The target is a redoxin domain protein from Acidobacteriota, or possibly one domain of it: MLVGAAAAADRQAVRADLQPPAERKAAPEFALRDSSGRSVSLKKFRGKVVLLDFWALWCHGCKEEIPWFVEFQRKYGSKGLTVVGVSLDEEGWKVVRPFLAKASIPYRILLGNEATAKKYGTENMPDAFLIDRHGRIAATYVGLVDRGNVEANLRTMLNAD

The starting binder is an antibody Fv: VH: EVQLVQSGAEVKKPGSSVKVSCKASGGSIITVLVSWVRQAPGQGLEWMGVILAEHGLTNYAQKFQGRVTITADESTSTAYMELSSLRSEDTAVYYCARLGPYGFYFESWGQGTLVTVSS VL: NFMLTQPHSVSESPGKTVTISCTRSSGDIEKNDVQWYQQRPGSAPTTVIYENNKRPSGVPDRFSGSIDSSSNSASLTISGLKTEDEADYYCQSFDFFRAAFVFGGGTKLTVL

Modelled complex:
Amino acid sequence: MLVGAAAAADRQAVRADLQPPAERKAAPEFALRDSSGRSVSLKKFRGKVVLLDFWALWCHGCKEEIPWFVEFQRKYGSKGLTVVGVSLDEEGWKVVRPFLAKASIPYRILLGNEATAKKYGTENMPDAFLIDRHGRIAATYVGLVDRGNVEANLRTMLNAD
Amino acid sequence: EVQLVQSGAEVKKPGSSVKVSCKASGGSIITVLVSWVRQAPGQGLEWMGVILAEHGLTNYAQKFQGRVTITADESTSTAYMELSSLRSEDTAVYYCARLGPYGFYFESWGQGTLVTVSS
Amino acid sequence: NFMLTQPHSVSESPGKTVTISCTRSSGDIEKNDVQWYQQRPGSAPTTVIYENNKRPSGVPDRFSGSIDSSSNSASLTISGLKTEDEADYYCQSFDFFRAAFVFGGGTKLTVL
């Protein structure tokens, strides 16, 4: 039996470098509803590193990232990471809630809107943001993330301060 | 490489319905977006609707809202488009088209199905 | 939804360059990537440009795409025009929030 099936070579994984703290801009504020109808604002995560993920059910690349972000939340949550998913699905909780029931996602999912996406400059999906403990954007990922790069960056941010 | 093979040409009377099939080989029709696009004789491409079967999501162009139903069957790798209350202006070639997992353009097109609506 | 508007027809001689425009009616053209499809008579469309300016494998480099924010338009440019390029050409964008596809009206290219 021959071993050596080639790995898929043309995934378009996106890497980012952390911005120096002095160059970071404040992340746009939001107040969005979770599945229980409670309002959740970005301000409530001060003191934590936030991985903010804009996603939708029709976005295949977005769903490929979710298992990685689930593992990050499990691995780093006690160390100060909070993952926040913002769904841009137009049909809202009607379609998102059944998906969440099957996916067993341990982090917050909020229902977003076009206005919030526009404030973050999100034009396509997936888009993700690393937000530091002071609420400033440290890195932006436009497209399917490189898992290792995201993990290295968030570990660096968790060890800061 | 995904291939899409559509059902054969149909002749229909006004007021009836048509259901066109689109069978995929070489790739999923469930976990990616599949669209239906039609083209009347001498006219341009007109988007009708899209399905993401994995999540039961559909979206239809407003012109066809209430007359079009797009479905998919995982077990047969087949998408369907049903258009009801047919009129003569529905005479067109109907295409299915499939996106890949990472793009927002049609990677694969079916060969087209001519539907003729005449009395 | 926004609309995409193309000229009805364009013509040019073999060996010359032609540009086909695609103007977006509302919102910014750079908000959503623009694709271009070629359709020869009796055939299904095929992709010649995706993501504004990228070519699928097998599409000659004389096909190029561009975006002009000042006119809120995309363009397909075909240089070294050949008689085999005579076809209908459609631009297309994707409405990101509504999962809806928008096509231009199409442009008939005649190679004289």

The site centers on the target's loop residue Trp58, which both antibody chains contact. The heavy chain also meets helical His60, Lys63 and Glu64 and a hydrophobic patch of Leu57, Val95 and Phe99. The light chain reaches helical Glu114 and Ala117 and the loop from Glu123 to Met125.

Binder residues carry H: or L: for the heavy or light chain, target residues have no prefix, and numbering runs sequentially along each chain. Every structure and binding outcome here is computed, and none comes from an experiment. Each candidate is made from and compared with the parent, the best design so far.

## Candidate 1: L:Phe97→Asn

L:Phe97 in CDR-L3 lies against Glu114 and Ala117. Asparagine here is predicted to be very damaging, and the parent stays. The model finds no reliable pose, plausibly because a small amide cannot replace a broad ring against the helix.

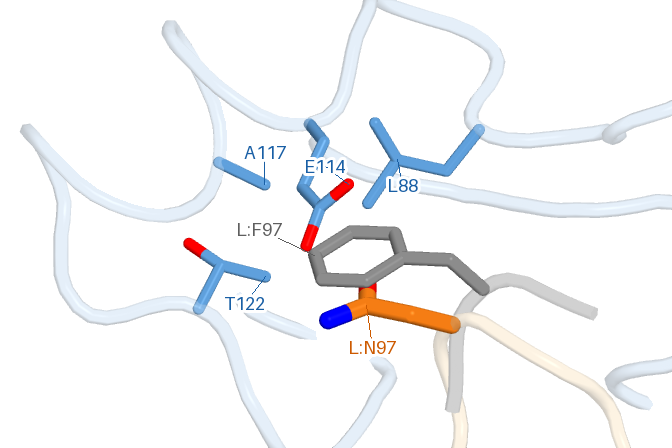
L:Phe97→Asn, with the old side chain gray, the new one orange, and target Leu88, Glu114, Ala117 and Thr122 blue. The close-ups each come from a single predicted structure, whose polar contacts are dashed; only those that persist from model to model count as bonds in the text.

## Candidate 2: L:Lys31→His

Histidine replaces a CDR-L1 lysine that only grazes Glu123. The substitution is predicted to be harmless but no real gain, and is not kept. The ring rests on Glu123 and the pose shifts, so this extra contact seems to be worth little.

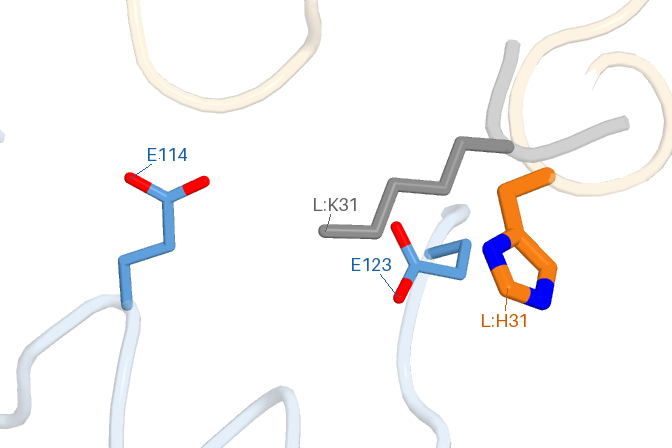
L:Lys31→His beside target Glu114 and Glu123.

## Candidate 3: L:Arg98→Tyr

L:Arg98 in CDR-L3 forms a salt bridge with Glu114. With tyrosine instead, the candidate underperforms in silico and is dropped. It cannot be placed with confidence, and the likely cost is the positive charge that paired with the glutamate.

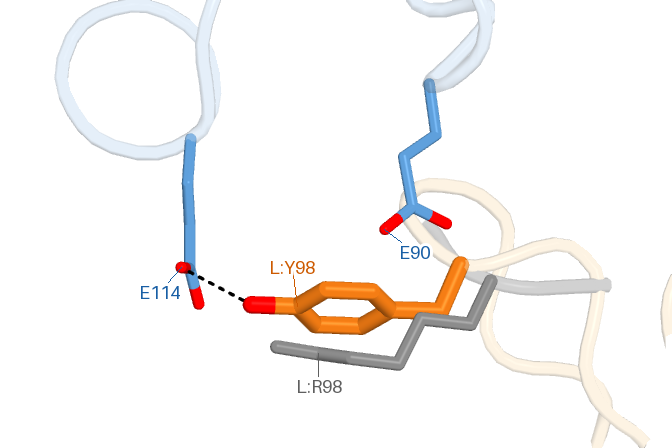
L:Arg98→Tyr with target Glu90 and Glu114.

## Candidate 4: H:Pro101→Lys

In CDR-H3, H:Pro101 sits against His60. Lysine is favored by the calculation, and this candidate becomes the parent.

The lysine still touches His60, but the pose shifts. H:Val50 and H:Asn59 move onto Trp58, while L:Phe94 and L:Phe96 leave it, and L:Phe96 also leaves Glu123. Removing proline's backbone constraint may let the heavy chain settle better around the tryptophan.

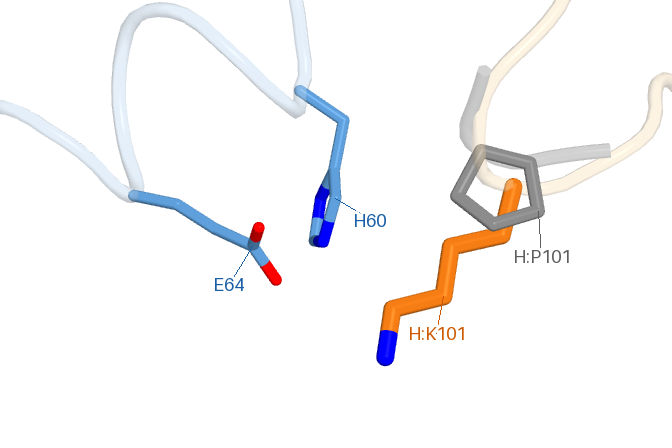
H:Pro101→Lys near target His60 and Glu64.

## Candidate 5: L:Asn32→Leu

L:Asn32 in CDR-L1 hydrogen-bonds to the backbone of Glu123. The leucine variant far outperforms the parent in silico and is carried forward.

Leucine itself makes no persistent target contact. Elsewhere, H:Lys101 gains a salt bridge with Glu64, H:Tyr102 meets Arg11, and Asn124 trades a hydrogen bond with the L:Lys31 backbone for one with L:Asp33. The benefit therefore looks indirect, perhaps because releasing one polar contact lets better ones form.

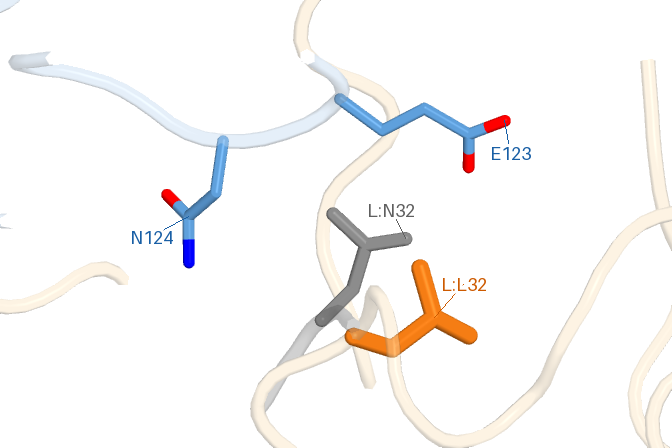
L:Asn32→Leu alongside target Glu123 and Asn124.

## Candidate 6: L:Phe97→Ile

In this parent, L:Phe97 touches Glu114, Ala117, Lys118 and Glu123. Isoleucine is strongly disfavored by the calculation and is discarded. As with asparagine, no dependable pose emerges. Hydrophobicity alone seems insufficient, and the ring's size and flatness probably matter.

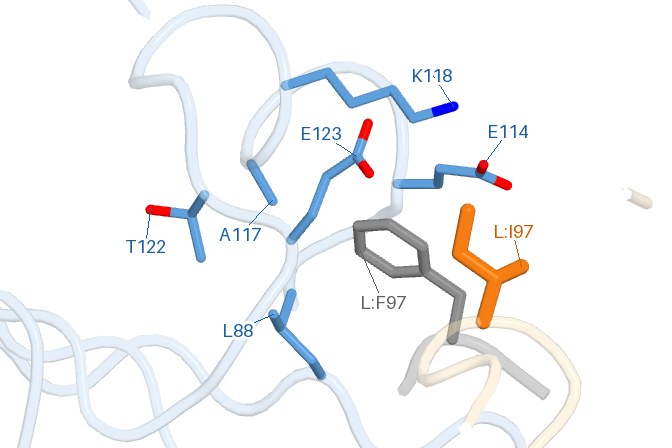
L:Phe97→Ile laid onto the parent's pose, with target Glu114, Ala117, Lys118 and Glu123.

## Candidate 7: L:Ser57→Asn

L:Ser57 in CDR-L2 brushes Gly4 and Ala5. Asparagine is level with serine by the score, so the parent stands. The new side chain has no lasting hold on the target, and an added contact between H:Tyr102 and Gly61 brings no evident benefit.

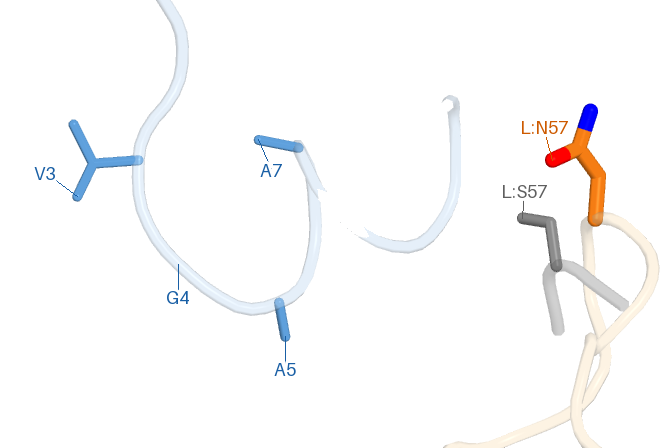
L:Ser57→Asn near target Val3, Gly4, Ala5 and Ala7.

## Candidate 8: L:Pro56→Arg

The neighboring L:Pro56 also skims Gly4 and Ala5. Arginine is predicted to be tolerated, without advantage, and is not retained. It finds no stable partner, suggesting that this edge of the interface contributes little.

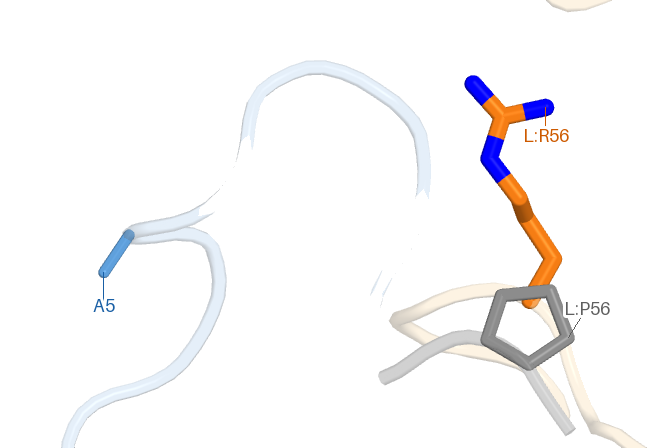
L:Pro56→Arg beside target Ala5.

## Candidate 9: H:Phe104→Leu

H:Phe104 in CDR-H3 leans on Trp58. The calculation has no real preference between it and leucine, and phenylalanine stays. The smaller side chain hardly reaches Trp58, and the salt bridge from H:Lys101 to Glu64 disappears. Apparently neither interaction is essential.

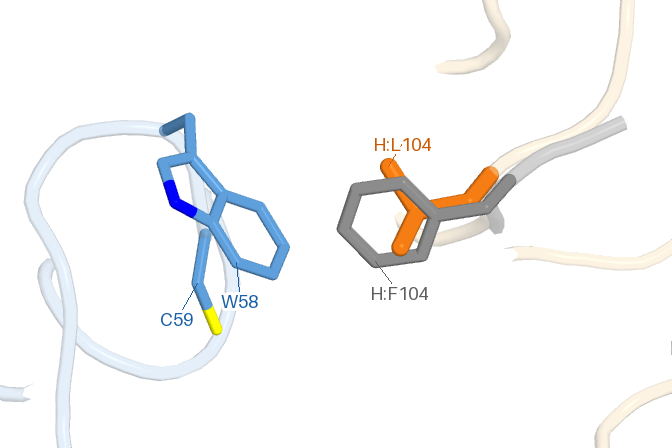
H:Phe104→Leu with target Trp58 and Cys59.

## Candidate 10: L:Phe96→Tyr

This substitution adds a hydroxyl to a CDR-L3 ring that contacts Asn124 and Met125. The candidate is inferior by the score and is set aside.

Tyrosine keeps both contacts, adds Trp58 and Glu123, and hydrogen-bonds to Asn124, so the contacts do not explain the loss. Stripping water from the hydroxyl may cost more than the new bond returns.

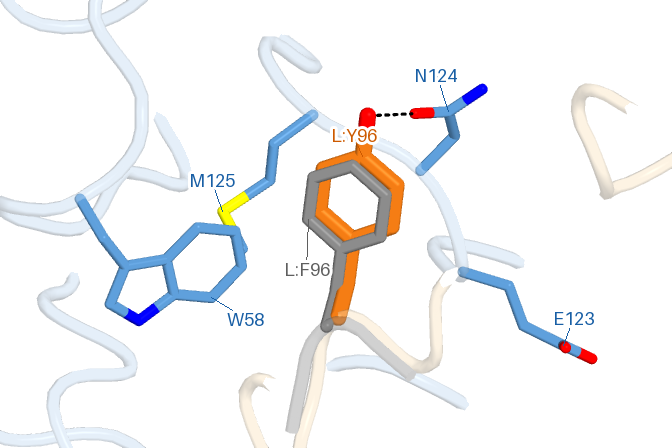
L:Phe96→Tyr among target Trp58, Glu123, Asn124 and Met125.

## Candidate 11: H:Glu54→Tyr

H:Glu54 in CDR-H2 forms a salt bridge with Lys63 in the starting design, though the two scarcely meet in this parent. Tyrosine is predicted to be very harmful and is rejected.

It makes only glancing contact with target Lys102, and H:Lys101 loses its bridge to Glu64. Candidate 9 loses that bridge without penalty, so the likelier cause is the removal of a negative charge near the target's lysines.

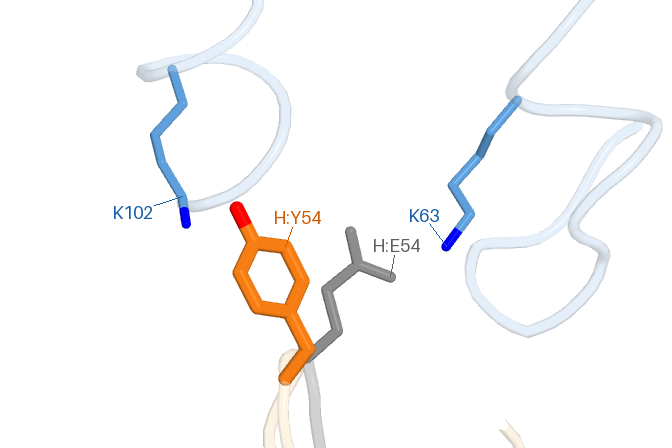
H:Glu54→Tyr with target Lys63 and Lys102.

## Candidate 12: H:Leu33→Ile

H:Leu33 in CDR-H1 rests against Trp58. Its isomer performs about equally in silico, leaving the parent unchanged. Isoleucine preserves the contact, although H:Tyr102 loses Arg11. The exact branching seems unimportant here.

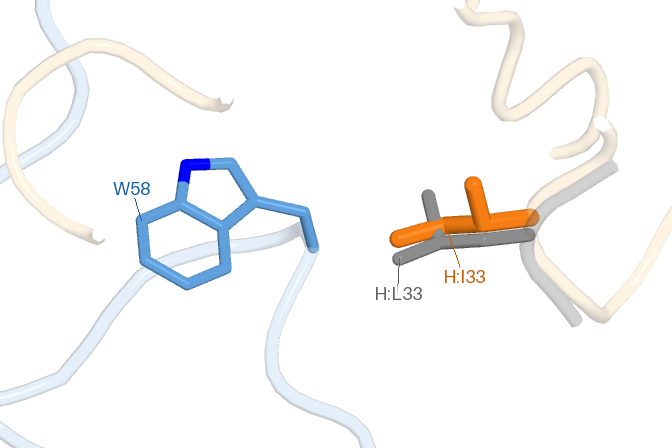
H:Leu33→Ile next to target Trp58.

## Candidate 13: H:Leu52→Lys

H:Leu52 in CDR-H2 also lies against Trp58. By the score, lysine is far inferior, and leucine remains. No trustworthy pose results, probably because a charged group is costly to bury where leucine covers the indole.

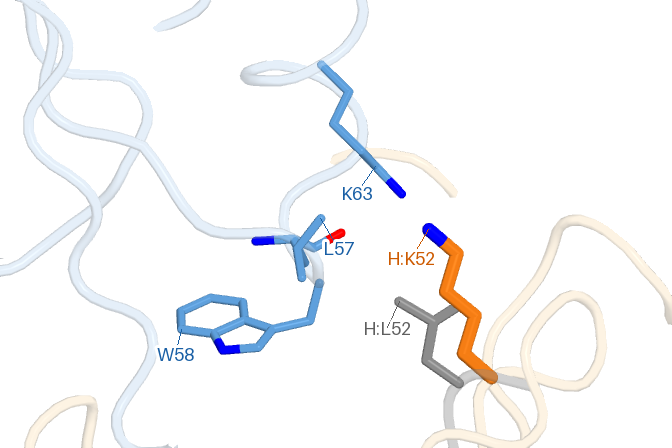
H:Leu52→Lys laid onto the parent's pose, with target Leu57, Trp58 and Lys63.

## Candidate 14: L:Ala99→Arg

L:Ala99 in CDR-L3 is another neighbor of Trp58. Arginine is predicted to be advantageous, and the candidate becomes the parent.

It keeps the Trp58 contact and adds a salt bridge with Glu91, which H:Leu57 now touches too. Arginine probably suits this spot because its long side chain can lie along the ring while its charge reaches an acidic partner.

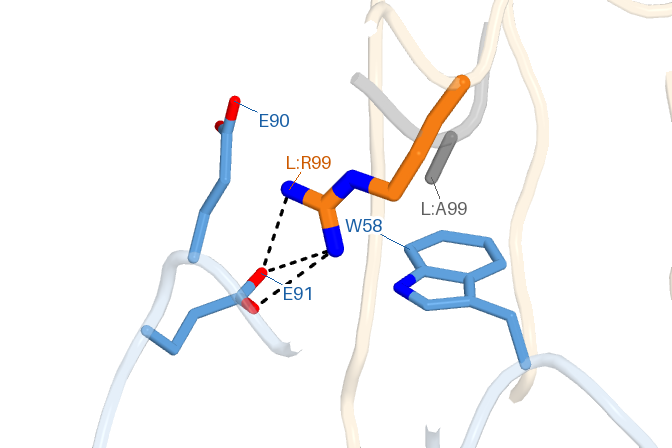
L:Ala99→Arg with target Trp58, Glu90 and Glu91.

## Candidate 15: H:Leu33→Pro

H:Leu33, still against Trp58, now changes to proline. The substitution is predicted to be neutral and is not adopted. Proline touches Trp58 as leucine and isoleucine do, suggesting that a modest nonpolar surface is enough.

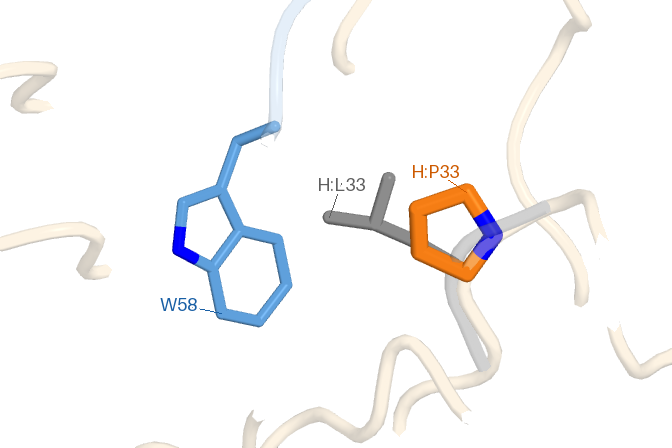
H:Leu33→Pro beside target Trp58.

## Candidate 16: L:Phe97→Lys

Lysine replaces the ring lying among Glu114, Ala117, Lys118 and Glu123. This candidate underperforms badly in silico, and the parent is kept.

The lysine contacts Glu114 and forms a salt bridge with it, but L:Arg98 loses its own. The pose shifts, L:Phe94 returns to Trp58, and L:Lys31 exchanges its hydrogen bond to the Gly121 backbone for one from its own backbone to Asn124. In effect, the binder seems to give up aromatic packing merely to change Glu114's partner.

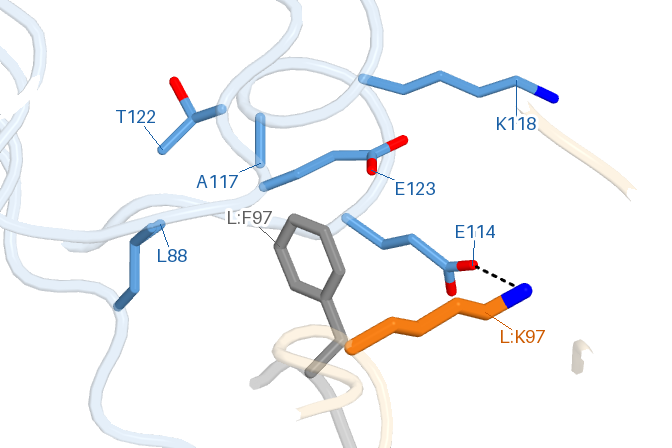
L:Phe97→Lys among target Glu114, Ala117, Lys118 and Glu123.

## The final design and what the predictions favor

Candidate 14 is the best design overall, combining H:Pro101→Lys, L:Asn32→Leu and L:Ala99→Arg. It far outperforms the start in silico, and its interface is confidently modelled.

Its sequence is: VH: EVQLVQSGAEVKKPGSSVKVSCKASGGSIITVLVSWVRQAPGQGLEWMGVILAEHGLTNYAQKFQGRVTITADESTSTAYMELSSLRSEDTAVYYCARLGKYGFYFESWGQGTLVTVSS VL: NFMLTQPHSVSESPGKTVTISCTRSSGDIEKLDVQWYQQRPGSAPTTVIYENNKRPSGVPDRFSGSIDSSSNSASLTISGLKTEDEADYYCQSFDFFRRAFVFGGGTKLTVL

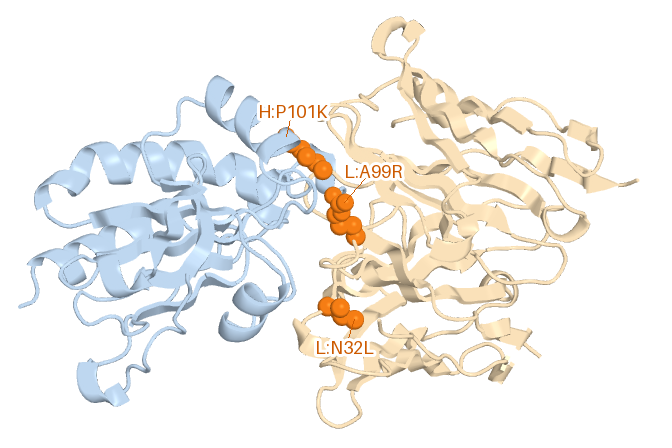
The final complex, with the target pale blue, the binder pale orange, and side chains that differ from the start as orange spheres.

The predictions favor a largely nonpolar collar around Trp58. Within it, H:Leu52 is best kept hydrophobic, whereas H:33 accepts leucine, isoleucine or proline, and H:104 accepts phenylalanine or leucine. The other apparent anchor is L:Phe97 against the helix bearing Glu114 and Ala117, where the polar, aliphatic and charged replacements tried all fall far short.

Around these anchors, the calculation prefers complementary charges: H:Glu54 by Lys63, L:Arg98 by Glu114 and L:Arg99 by Glu91. It also prefers lysine to proline at H:101 and leucine to asparagine at L:32, probably for their effect on how the loops sit. The substitutions at L:31, L:56 and L:57 make little difference.

The predictions argue against removing the L:Phe97 ring, putting lysine at H:52, trading H:Glu54 or L:Arg98 for tyrosine, or adding a hydroxyl to L:Phe96, even though that hydroxyl comes with more contacts.